# Design review: a helical minibinder against ferredoxin

The binder covers a mostly helical surface of a ferredoxin from the Terrabacteria group, where nonpolar patches lie among charged and polar side chains. It is a 68-residue minibinder that meets this surface with two helices joined by a loop.

Target sequence: MEEMESLIPEGNPMQSCIDICVKCSQICQECLNLCLQESDVKERMNCIKSLQDCSEICSTSACFMSRSSGNIRELCNVCAIICQNCAAECRAFKDDHCPKCADMCHKCADECEKMINM

Starting binder: VEEIIERILERYARPQEQVQRLLFEQANKNEPLDEEEERELLAEFREWRESSLRILASALRAVFRRSS

Folding the sequences together gives this model.
Amino acid sequence: MEEMESLIPEGNPMQSCIDICVKCSQICQECLNLCLQESDVKERMNCIKSLQDCSEICSTSACFMSRSSGNIRELCNVCAIICQNCAAECRAFKDDHCPKCADMCHKCADECEKMINM
Amino acid sequence: VEEIIERILERYARPQEQVQRLLFEQANKNEPLDEEEERELLAEFREWRESSLRILASALRAVFRRSS
Repeated sequence: MEEMESLIPEGNPMQSCIDICVKCSQICQECLNLCLQESDVKERMNCIKSLQDCSEICSTSACFMSRSSGNIRELCNVCAIICQNCAAECRAFKDDHCPKCADMCHKCADECEKMINM
Repeated sequence: VEEIIERILERYARPQEQVQRLLFEQANKNEPLDEEEERELLAEFREWRESSLRILASALRAVFRRSS
């Protein structure tokens, strides 16, 4: 049995970006929680702030893209910048989770940049 | 439109306050912050909150100009 991907019969033209933003939002929250538990949490404060910003903007962006909002370009631009910064902050750490989160944020930023150029 | 944007911004700010509390709790648990560190972090959180909300508000205003 196939899972429903979209209510739009031909599919949402922004579906790829929506999917990555939803996943990135989840991954950023998981990474944030793991960072809070690290013994070096004081060194992670910029990373933690970036993870929260990234999670929230990705969730917001997915909602507006799902509504087919006009002028989504500027929201996607903010999302791409925040995701790029979050990826950079996460790459400063060598644990098992931050590098993986950085990869997700980078992929999300790439998808958001595609929306900017539409 | 401005009312909708304000509601969205309020939802953004609430989780930021929770993250600030959790971070201070974890930092103090491992190695307590001295007075100077605490003041610096509080200032950084205020700036973070203000900056992120300002940027989001600008982007949201652009979205609603054509969608309303």

All structures and binding effects here are computed with a model rather than measured. Each mutant is made from and compared with the reference, the best design so far, which at first is the starting binder.

## The connecting loop and the nonpolar patches

The first mutant changes leucine 33 to glutamine in the binder's loop, where the leucine rests against target Lys42. With this change, the binder is predicted to bind the target far less readily. The model finds no reliable placement for it. Losing a nonpolar side chain may unsettle the turn between the helices, but there are no new contacts to confirm this.

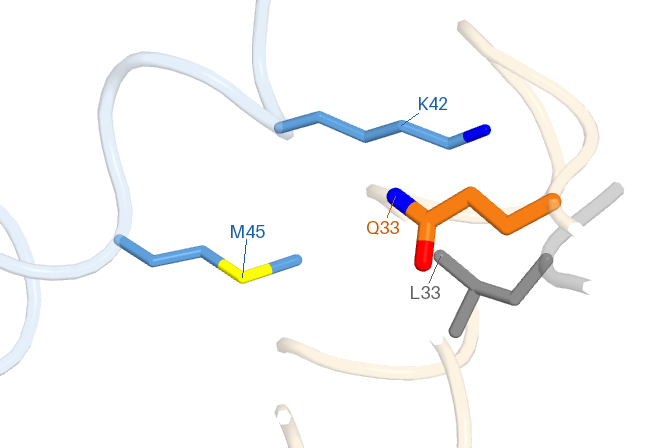
Leucine 33 (gray) to glutamine (orange), overlaid on the reference pose, with target Lys42 and Met45 in blue. The close-ups each come from a single predicted structure, whose polar contacts are dashed; some don't hold up in repeat predictions, and the text doesn't count them.

The next changes are glutamine 26 to leucine and valine 63 to threonine. Binder Gln26 lies against target Leu36 and Val41, and binder Val63 against target Phe64 and Leu75. In predicted binding, this mutant is severely impaired. Its position on the target is uncertain. A hydroxyl may be unwelcome among the nonpolar neighbours of position 63, though either change could be responsible.

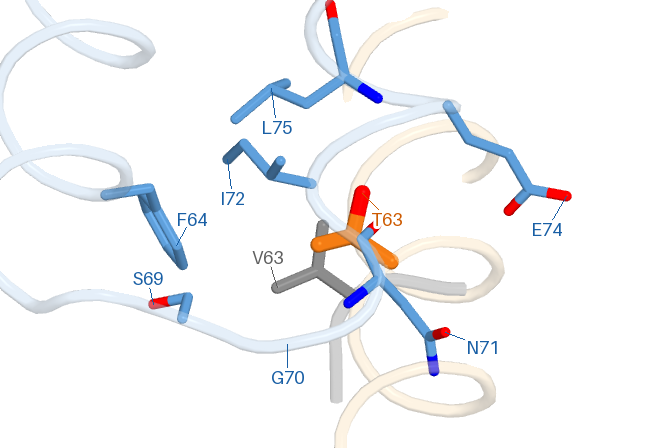
Valine 63 to threonine, overlaid on the reference pose, near target Phe64, Asn71, Glu74 and Leu75.

## The polar centre and its flanks

In the first helix, proline 15 to arginine comes with valine 19 to threonine. The proline only grazes target Gln52 and Glu56, while the valine sits against target Leu32 and Gln52. When both changes are introduced, the modelled complex is much tighter, and this mutant becomes the reference.

Binder Arg15 forms a salt bridge with target Glu56, and Thr19 keeps the valine's packing while adding a hydrogen bond to target Gln52. Binder Arg11 and Gln16 gain hydrogen bonds to target Thr60 and Asp53, respectively, while binder Leu33 leaves target Lys42. Better polar pairing probably helps, as may removing a proline from a helix, but the two changes cannot be credited separately.

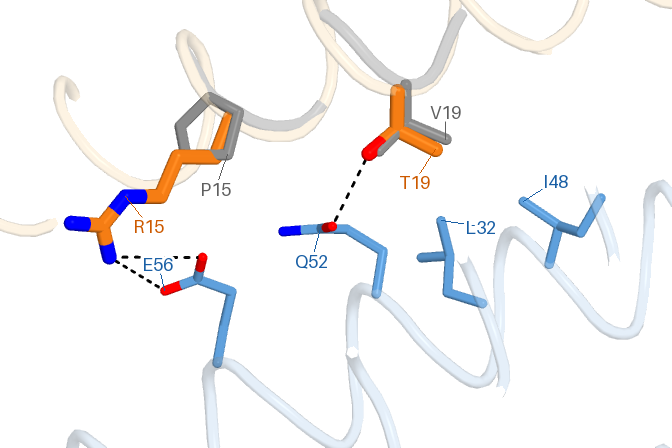
Valine 19 to threonine and proline 15 to arginine, with target Leu32, Ile48, Gln52 and Glu56.

Threonine 19 to lysine replaces the residue that now touches target Leu32 and hydrogen-bonds to target Gln52. Should this change be made, recognition of the target is expected to deteriorate sharply. No dependable bound structure emerges. A long, charged side chain probably fits poorly in a space that accepts the compact valine and threonine.

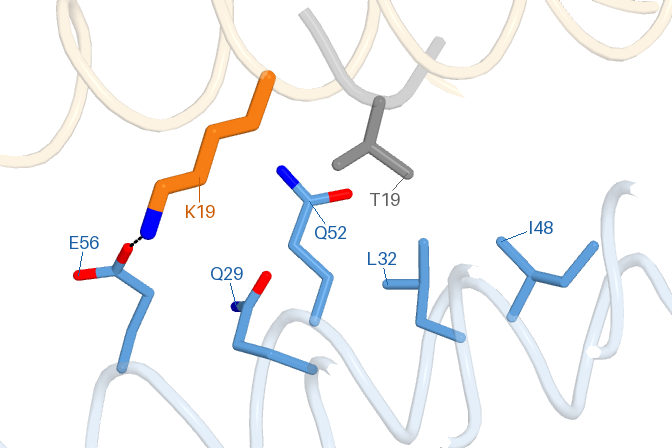
Threonine 19 to lysine, with target Gln29, Leu32, Ile48, Gln52 and Glu56.

Leucine 23 to asparagine is paired with isoleucine 55 to methionine. The leucine nestles against target Leu36, Met45 and Ile48, and the isoleucine meets target Val78. So altered, the binder is predicted to engage the target much less readily. The model cannot settle on how it docks. A polar amide in the leucine's hydrophobic niche is a plausible cause, although the methionine may contribute.

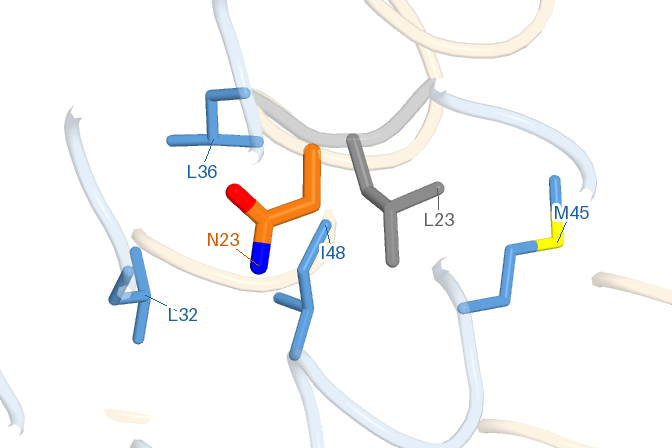
Leucine 23 to asparagine, overlaid on the reference pose, with target Leu32, Leu36, Met45 and Ile48.

On the second helix, a mutant combines tryptophan 48 to phenylalanine with alanine 59 to leucine. The tryptophan spans target Lys49, Gln52 and Asp53 and hydrogen-bonds to that aspartate; the alanine fits against target Leu75 and Val78. Computed binding is badly impaired, and no trustworthy pose results. Phenylalanine lacks the indole's hydrogen-bond donor, and leucine may crowd a close approach between helices, so either could explain the loss.

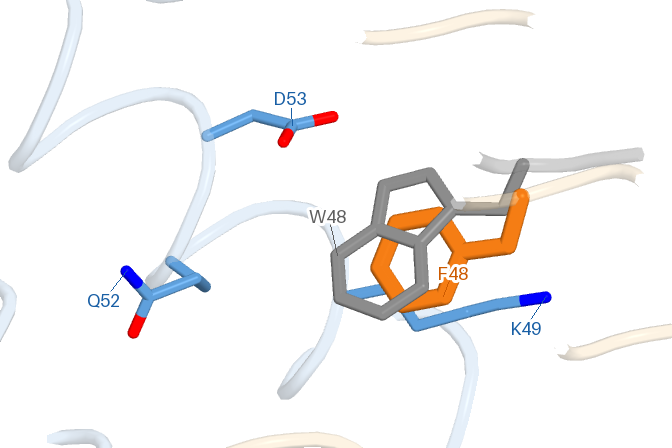
Tryptophan 48 to phenylalanine, overlaid on the reference pose, with target Lys49, Gln52 and Asp53.

Arginine 11 to glutamine and glutamine 16 to serine alter the binder residues that hydrogen-bond to target Thr60 and Asp53, respectively. When they are introduced, the predicted complex is weaker. Binder Gln11 has no lasting contact, and Ser16 merely brushes target Gln52. The shorter side chains seem unable to reach the former partners, and new salt bridges from binder Glu37 and Glu44 to target Lys42 and Lys49 do not compensate.

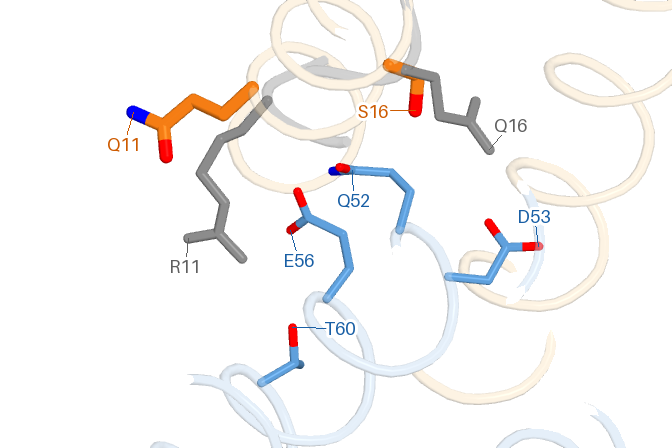
Glutamine 16 to serine and arginine 11 to glutamine, with target Gln52, Asp53, Glu56 and Thr60.

Threonine 19 to glycine returns to the binder position facing target Leu32 and Gln52. Should glycine take this place, modelled recognition will deteriorate greatly. The binder can no longer be placed with confidence. Glycine offers no side chain for packing and tends to loosen helices; together with the lysine result, this suggests a site that needs filling, but only by something compact.

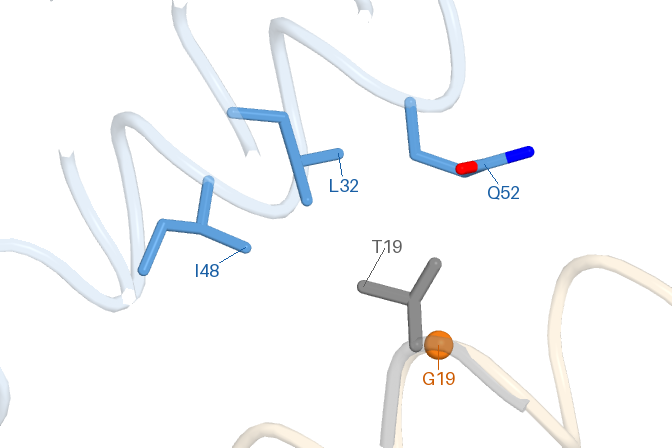
Threonine 19 to glycine, overlaid on the reference pose, with target Leu32, Ile48 and Gln52.

Another mutant changes phenylalanine 45 to tyrosine and tryptophan 48 to tyrosine. Binder Phe45 has no consistent target contact in the reference, whereas Trp48 covers target Lys49, Gln52 and Asp53. As for binding, the mutant is predicted to be heavily impaired.

Both tyrosines touch target Lys49, and binder Tyr48 keeps the packing and hydrogen bond with target Asp53 but loses target Gln52. Elsewhere, binder Leu33 and Glu37 pick up target Lys42, and the backbone of binder Ala62 bonds to target Asn71. The breadth of the indole may matter beyond its hydrogen bond, though the added hydroxyl at position 45 could also carry a cost.

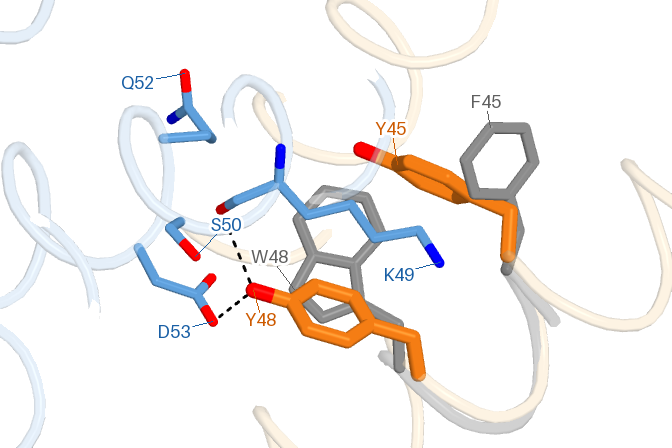
Tryptophan 48 to tyrosine and phenylalanine 45 to tyrosine, with target Lys49, Ser50, Gln52 and Asp53.

Alanine 59 to glycine accompanies phenylalanine 64 to isoleucine. The alanine contacts target Leu75 and Val78, and the binder's Phe64 meets the target's own Phe64. With these changes in place, the computed complex is weaker.

Binder Ile64 still reaches target Phe64, but Gly59 hardly meets the alanine's partners. Binder Arg11 loses its bond to target Thr60, while binder Tyr12, Glu44 and Val63 gain contacts with target Asp53, Lys49 and Ile72, respectively. Thinner packing and a more flexible helix are plausible causes, with neither change isolated.

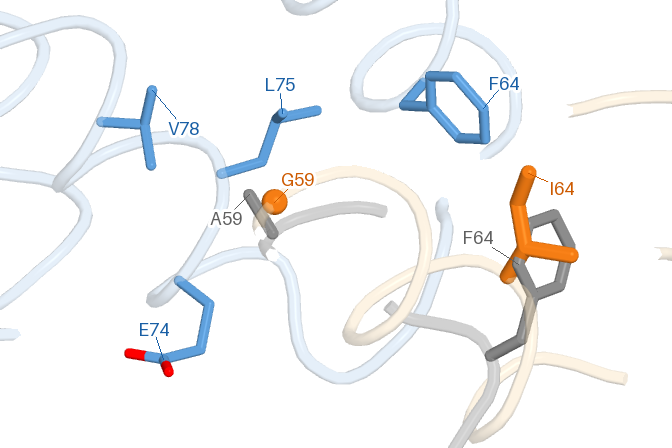
Alanine 59 to glycine and phenylalanine 64 to isoleucine, with target Phe64, Glu74, Leu75 and Val78.

## The surface around target Leu36, Lys42 and Met45

Glutamine 26 to arginine is combined with glutamate 31 to alanine. The glutamine leans on target Leu36 and Val41, and the glutamate holds target Lys42 through a salt bridge and a backbone hydrogen bond. Should both changes be made, recognition is predicted to deteriorate.

Binder Arg26 keeps the packing and adds a hydrogen bond to the backbone of target Leu36, while binder Ala31 retains only the backbone bond. Removing a negative charge and adding a positive one near the target's lysine may be what costs binding.

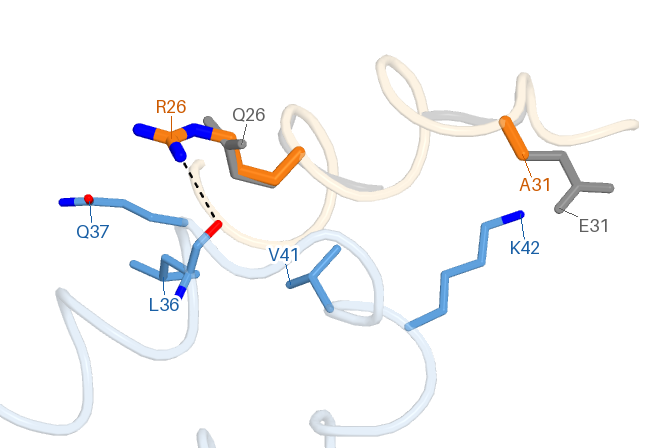
Glutamine 26 to arginine and glutamate 31 to alanine, with target Leu36, Gln37, Val41 and Lys42.

Leucine 22 to glutamine comes with phenylalanine 45 to leucine. Binder Leu22 touches target Leu36, and binder Phe45 has no stable partner on the target. Carrying this pair, the binder is expected to bind far less readily.

Binder Gln22 still meets target Leu36, and Leu45 reaches target Met45. Although some contacts form elsewhere, the polar centre frays: binder Arg11 and Trp48 lose their hydrogen bonds to target Thr60 and Asp53, and binder Arg15 no longer lies against target Glu56. The local contacts do not explain the loss, which may reflect a shift in how the helices sit.

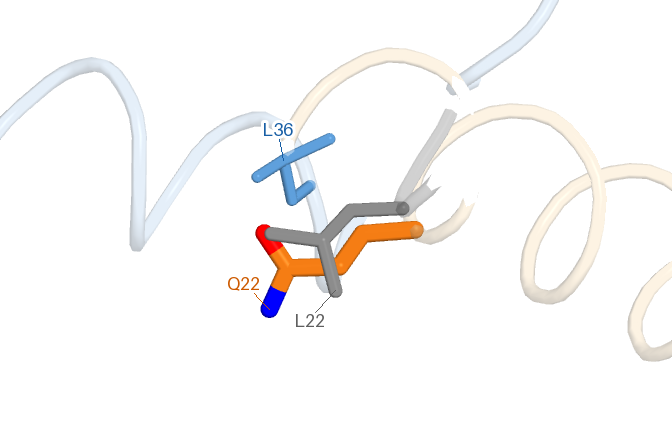
Leucine 22 to glutamine, with target Leu36.

Arginine 15 to leucine and leucine 23 to proline both fall in the first helix. The arginine pairs with target Glu56, and binder Leu23 contacts target Leu36, Met45 and Ile48. Modelled binding of this mutant is greatly impaired, with no convincing docked arrangement. Leucine cannot form the salt bridge and proline is likely to distort the helix, so both are suspect.

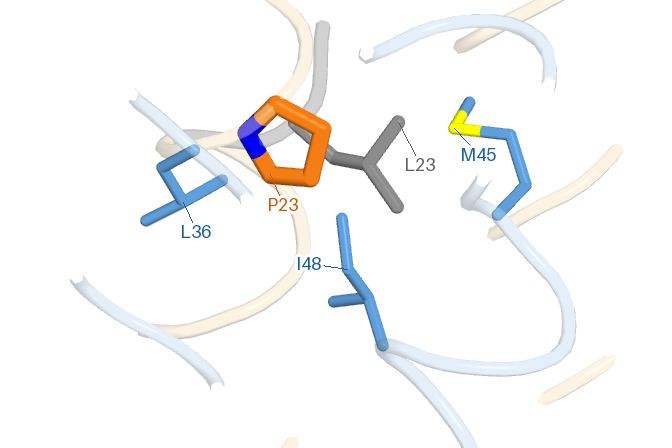
Leucine 23 to proline, with target Leu36, Met45 and Ile48.

Leucine 22 to alanine, made alone, shortens a side chain resting on target Leu36. When it is introduced, the predicted complex is tighter, and the mutant becomes the reference.

The alanine still touches target Leu36. Binder Gln26 gains packing with target Gln37, binder Glu37 a salt bridge with target Lys42, and binder Glu44 packing with target Met45, while binder Gln16 gives up its bond to target Asp53. A smaller nonpolar residue may let this end of the binder settle more snugly.

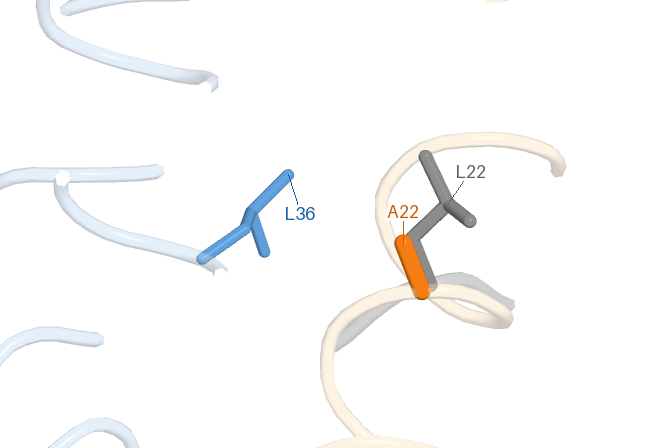
Leucine 22 to alanine, with target Leu36.

Leucine 23 to phenylalanine is joined by leucine 41 to tyrosine. In the new reference, binder Leu23 touches target Val41 and Met45, and binder Leu41 also meets that methionine. Should these changes be made, recognition is expected to improve, and both are carried forward into the reference.

Each ring keeps the leucine's contacts and extends to target Lys42. Broad aromatic faces probably suit the methionine and the nonpolar stem of the lysine, though the share of each change is unknown.

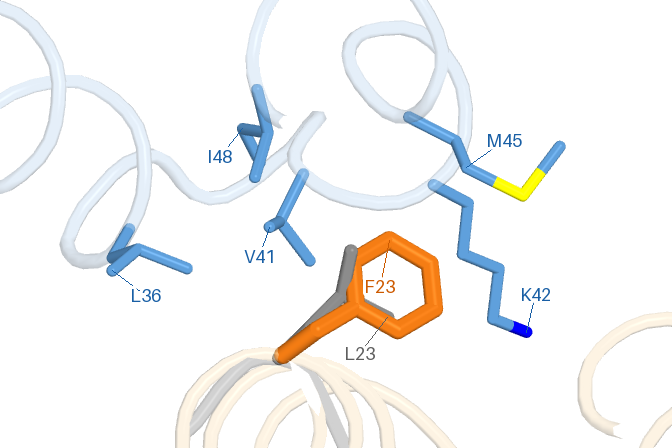
Leucine 23 to phenylalanine, with target Leu36, Val41, Lys42, Met45 and Ile48.

## The start of the first helix and the loop

Tyrosine 12 to phenylalanine is paired with glutamate 31 to aspartate. The tyrosine lies over target Asp53 and Glu56 and hydrogen-bonds to the former, while binder Glu31 now only skims target Lys42. With both changes, the binder is predicted to bind about as before, and the reference stays.

Binder Phe12 keeps the packing without the hydrogen bond, and Asp31 makes a salt bridge and a backbone hydrogen bond with target Lys42. Binder Thr19 and Ile55 also gain packing with target Gln52 and Val78. Gains and losses may cancel, or each may matter little.

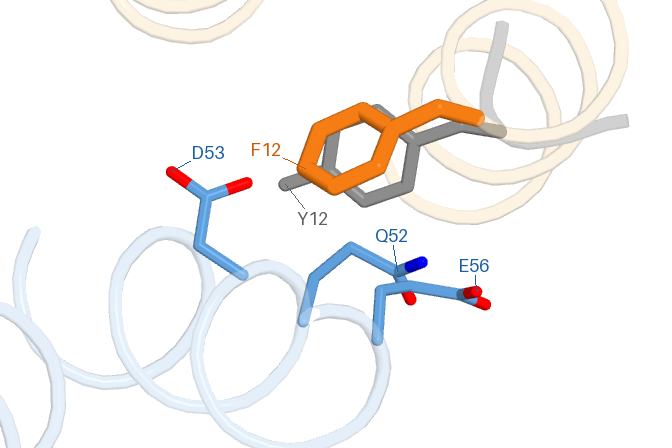
Tyrosine 12 to phenylalanine, with target Gln52, Asp53 and Glu56.

Isoleucine 8 to histidine alters a binder residue that lies against target Phe64. Computed binding is essentially unchanged, and the reference is kept. The histidine makes only glancing contact with that ring, which suggests that packing from position 8 contributes little.

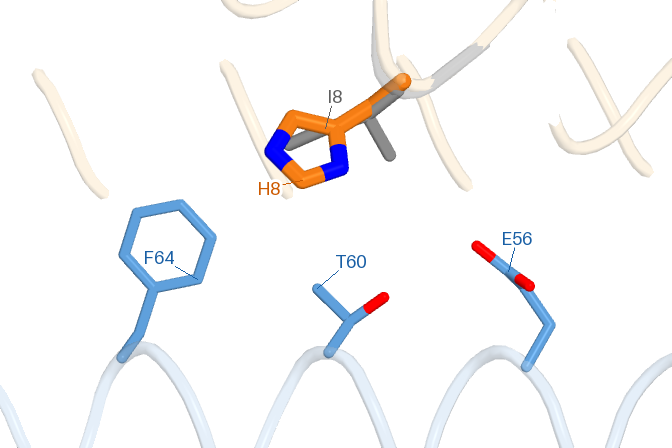
Isoleucine 8 to histidine, with target Glu56, Thr60 and Phe64.

## The interface as a whole

The best design carries proline 15 to arginine, valine 19 to threonine, leucine 22 to alanine, leucine 23 to phenylalanine and leucine 41 to tyrosine. It is predicted to bind far better than the starting binder, and its interface is modelled with confidence.

Final binder: VEEIIERILERYARRQEQTQRAFFEQANKNEPLDEEEEREYLAEFREWRESSLRILASALRAVFRRSS

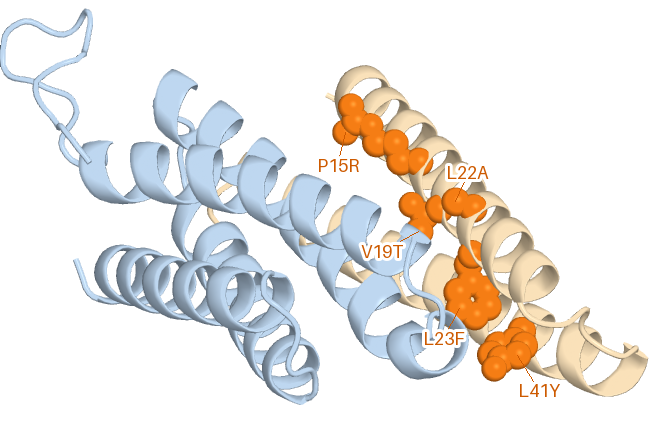
The final complex, with the target in pale blue, the binder in pale orange and the side chains that differ from the start as orange spheres.

At the polar centre, the predictions favor positive charge at binder positions 11 and 15 opposite target Glu56, a compact threonine at 19 bonding to target Gln52, and tryptophan at 48 across target Lys49, Gln52 and Asp53. Around target Leu36, Val41, Lys42 and Met45, they favor a small alanine at binder position 22 and aromatic rings at 23 and 41, with binder Gln26 and Leu33 retained and acidic residues near the lysine. Against target Phe64, Leu75 and Val78, they favor keeping the binder's nonpolar Ala59, Val63 and Phe64. Binder positions 8 and 12 appear more tolerant.

The clearest changes to avoid, each predicted to be very costly alone, are lysine or glycine at binder position 19 and glutamine at 33. Evidence from paired changes, which is less certain, also argues against asparagine or proline at 23, smaller rings at 48, glycine or leucine at 59, and shorter side chains at 11 and 16.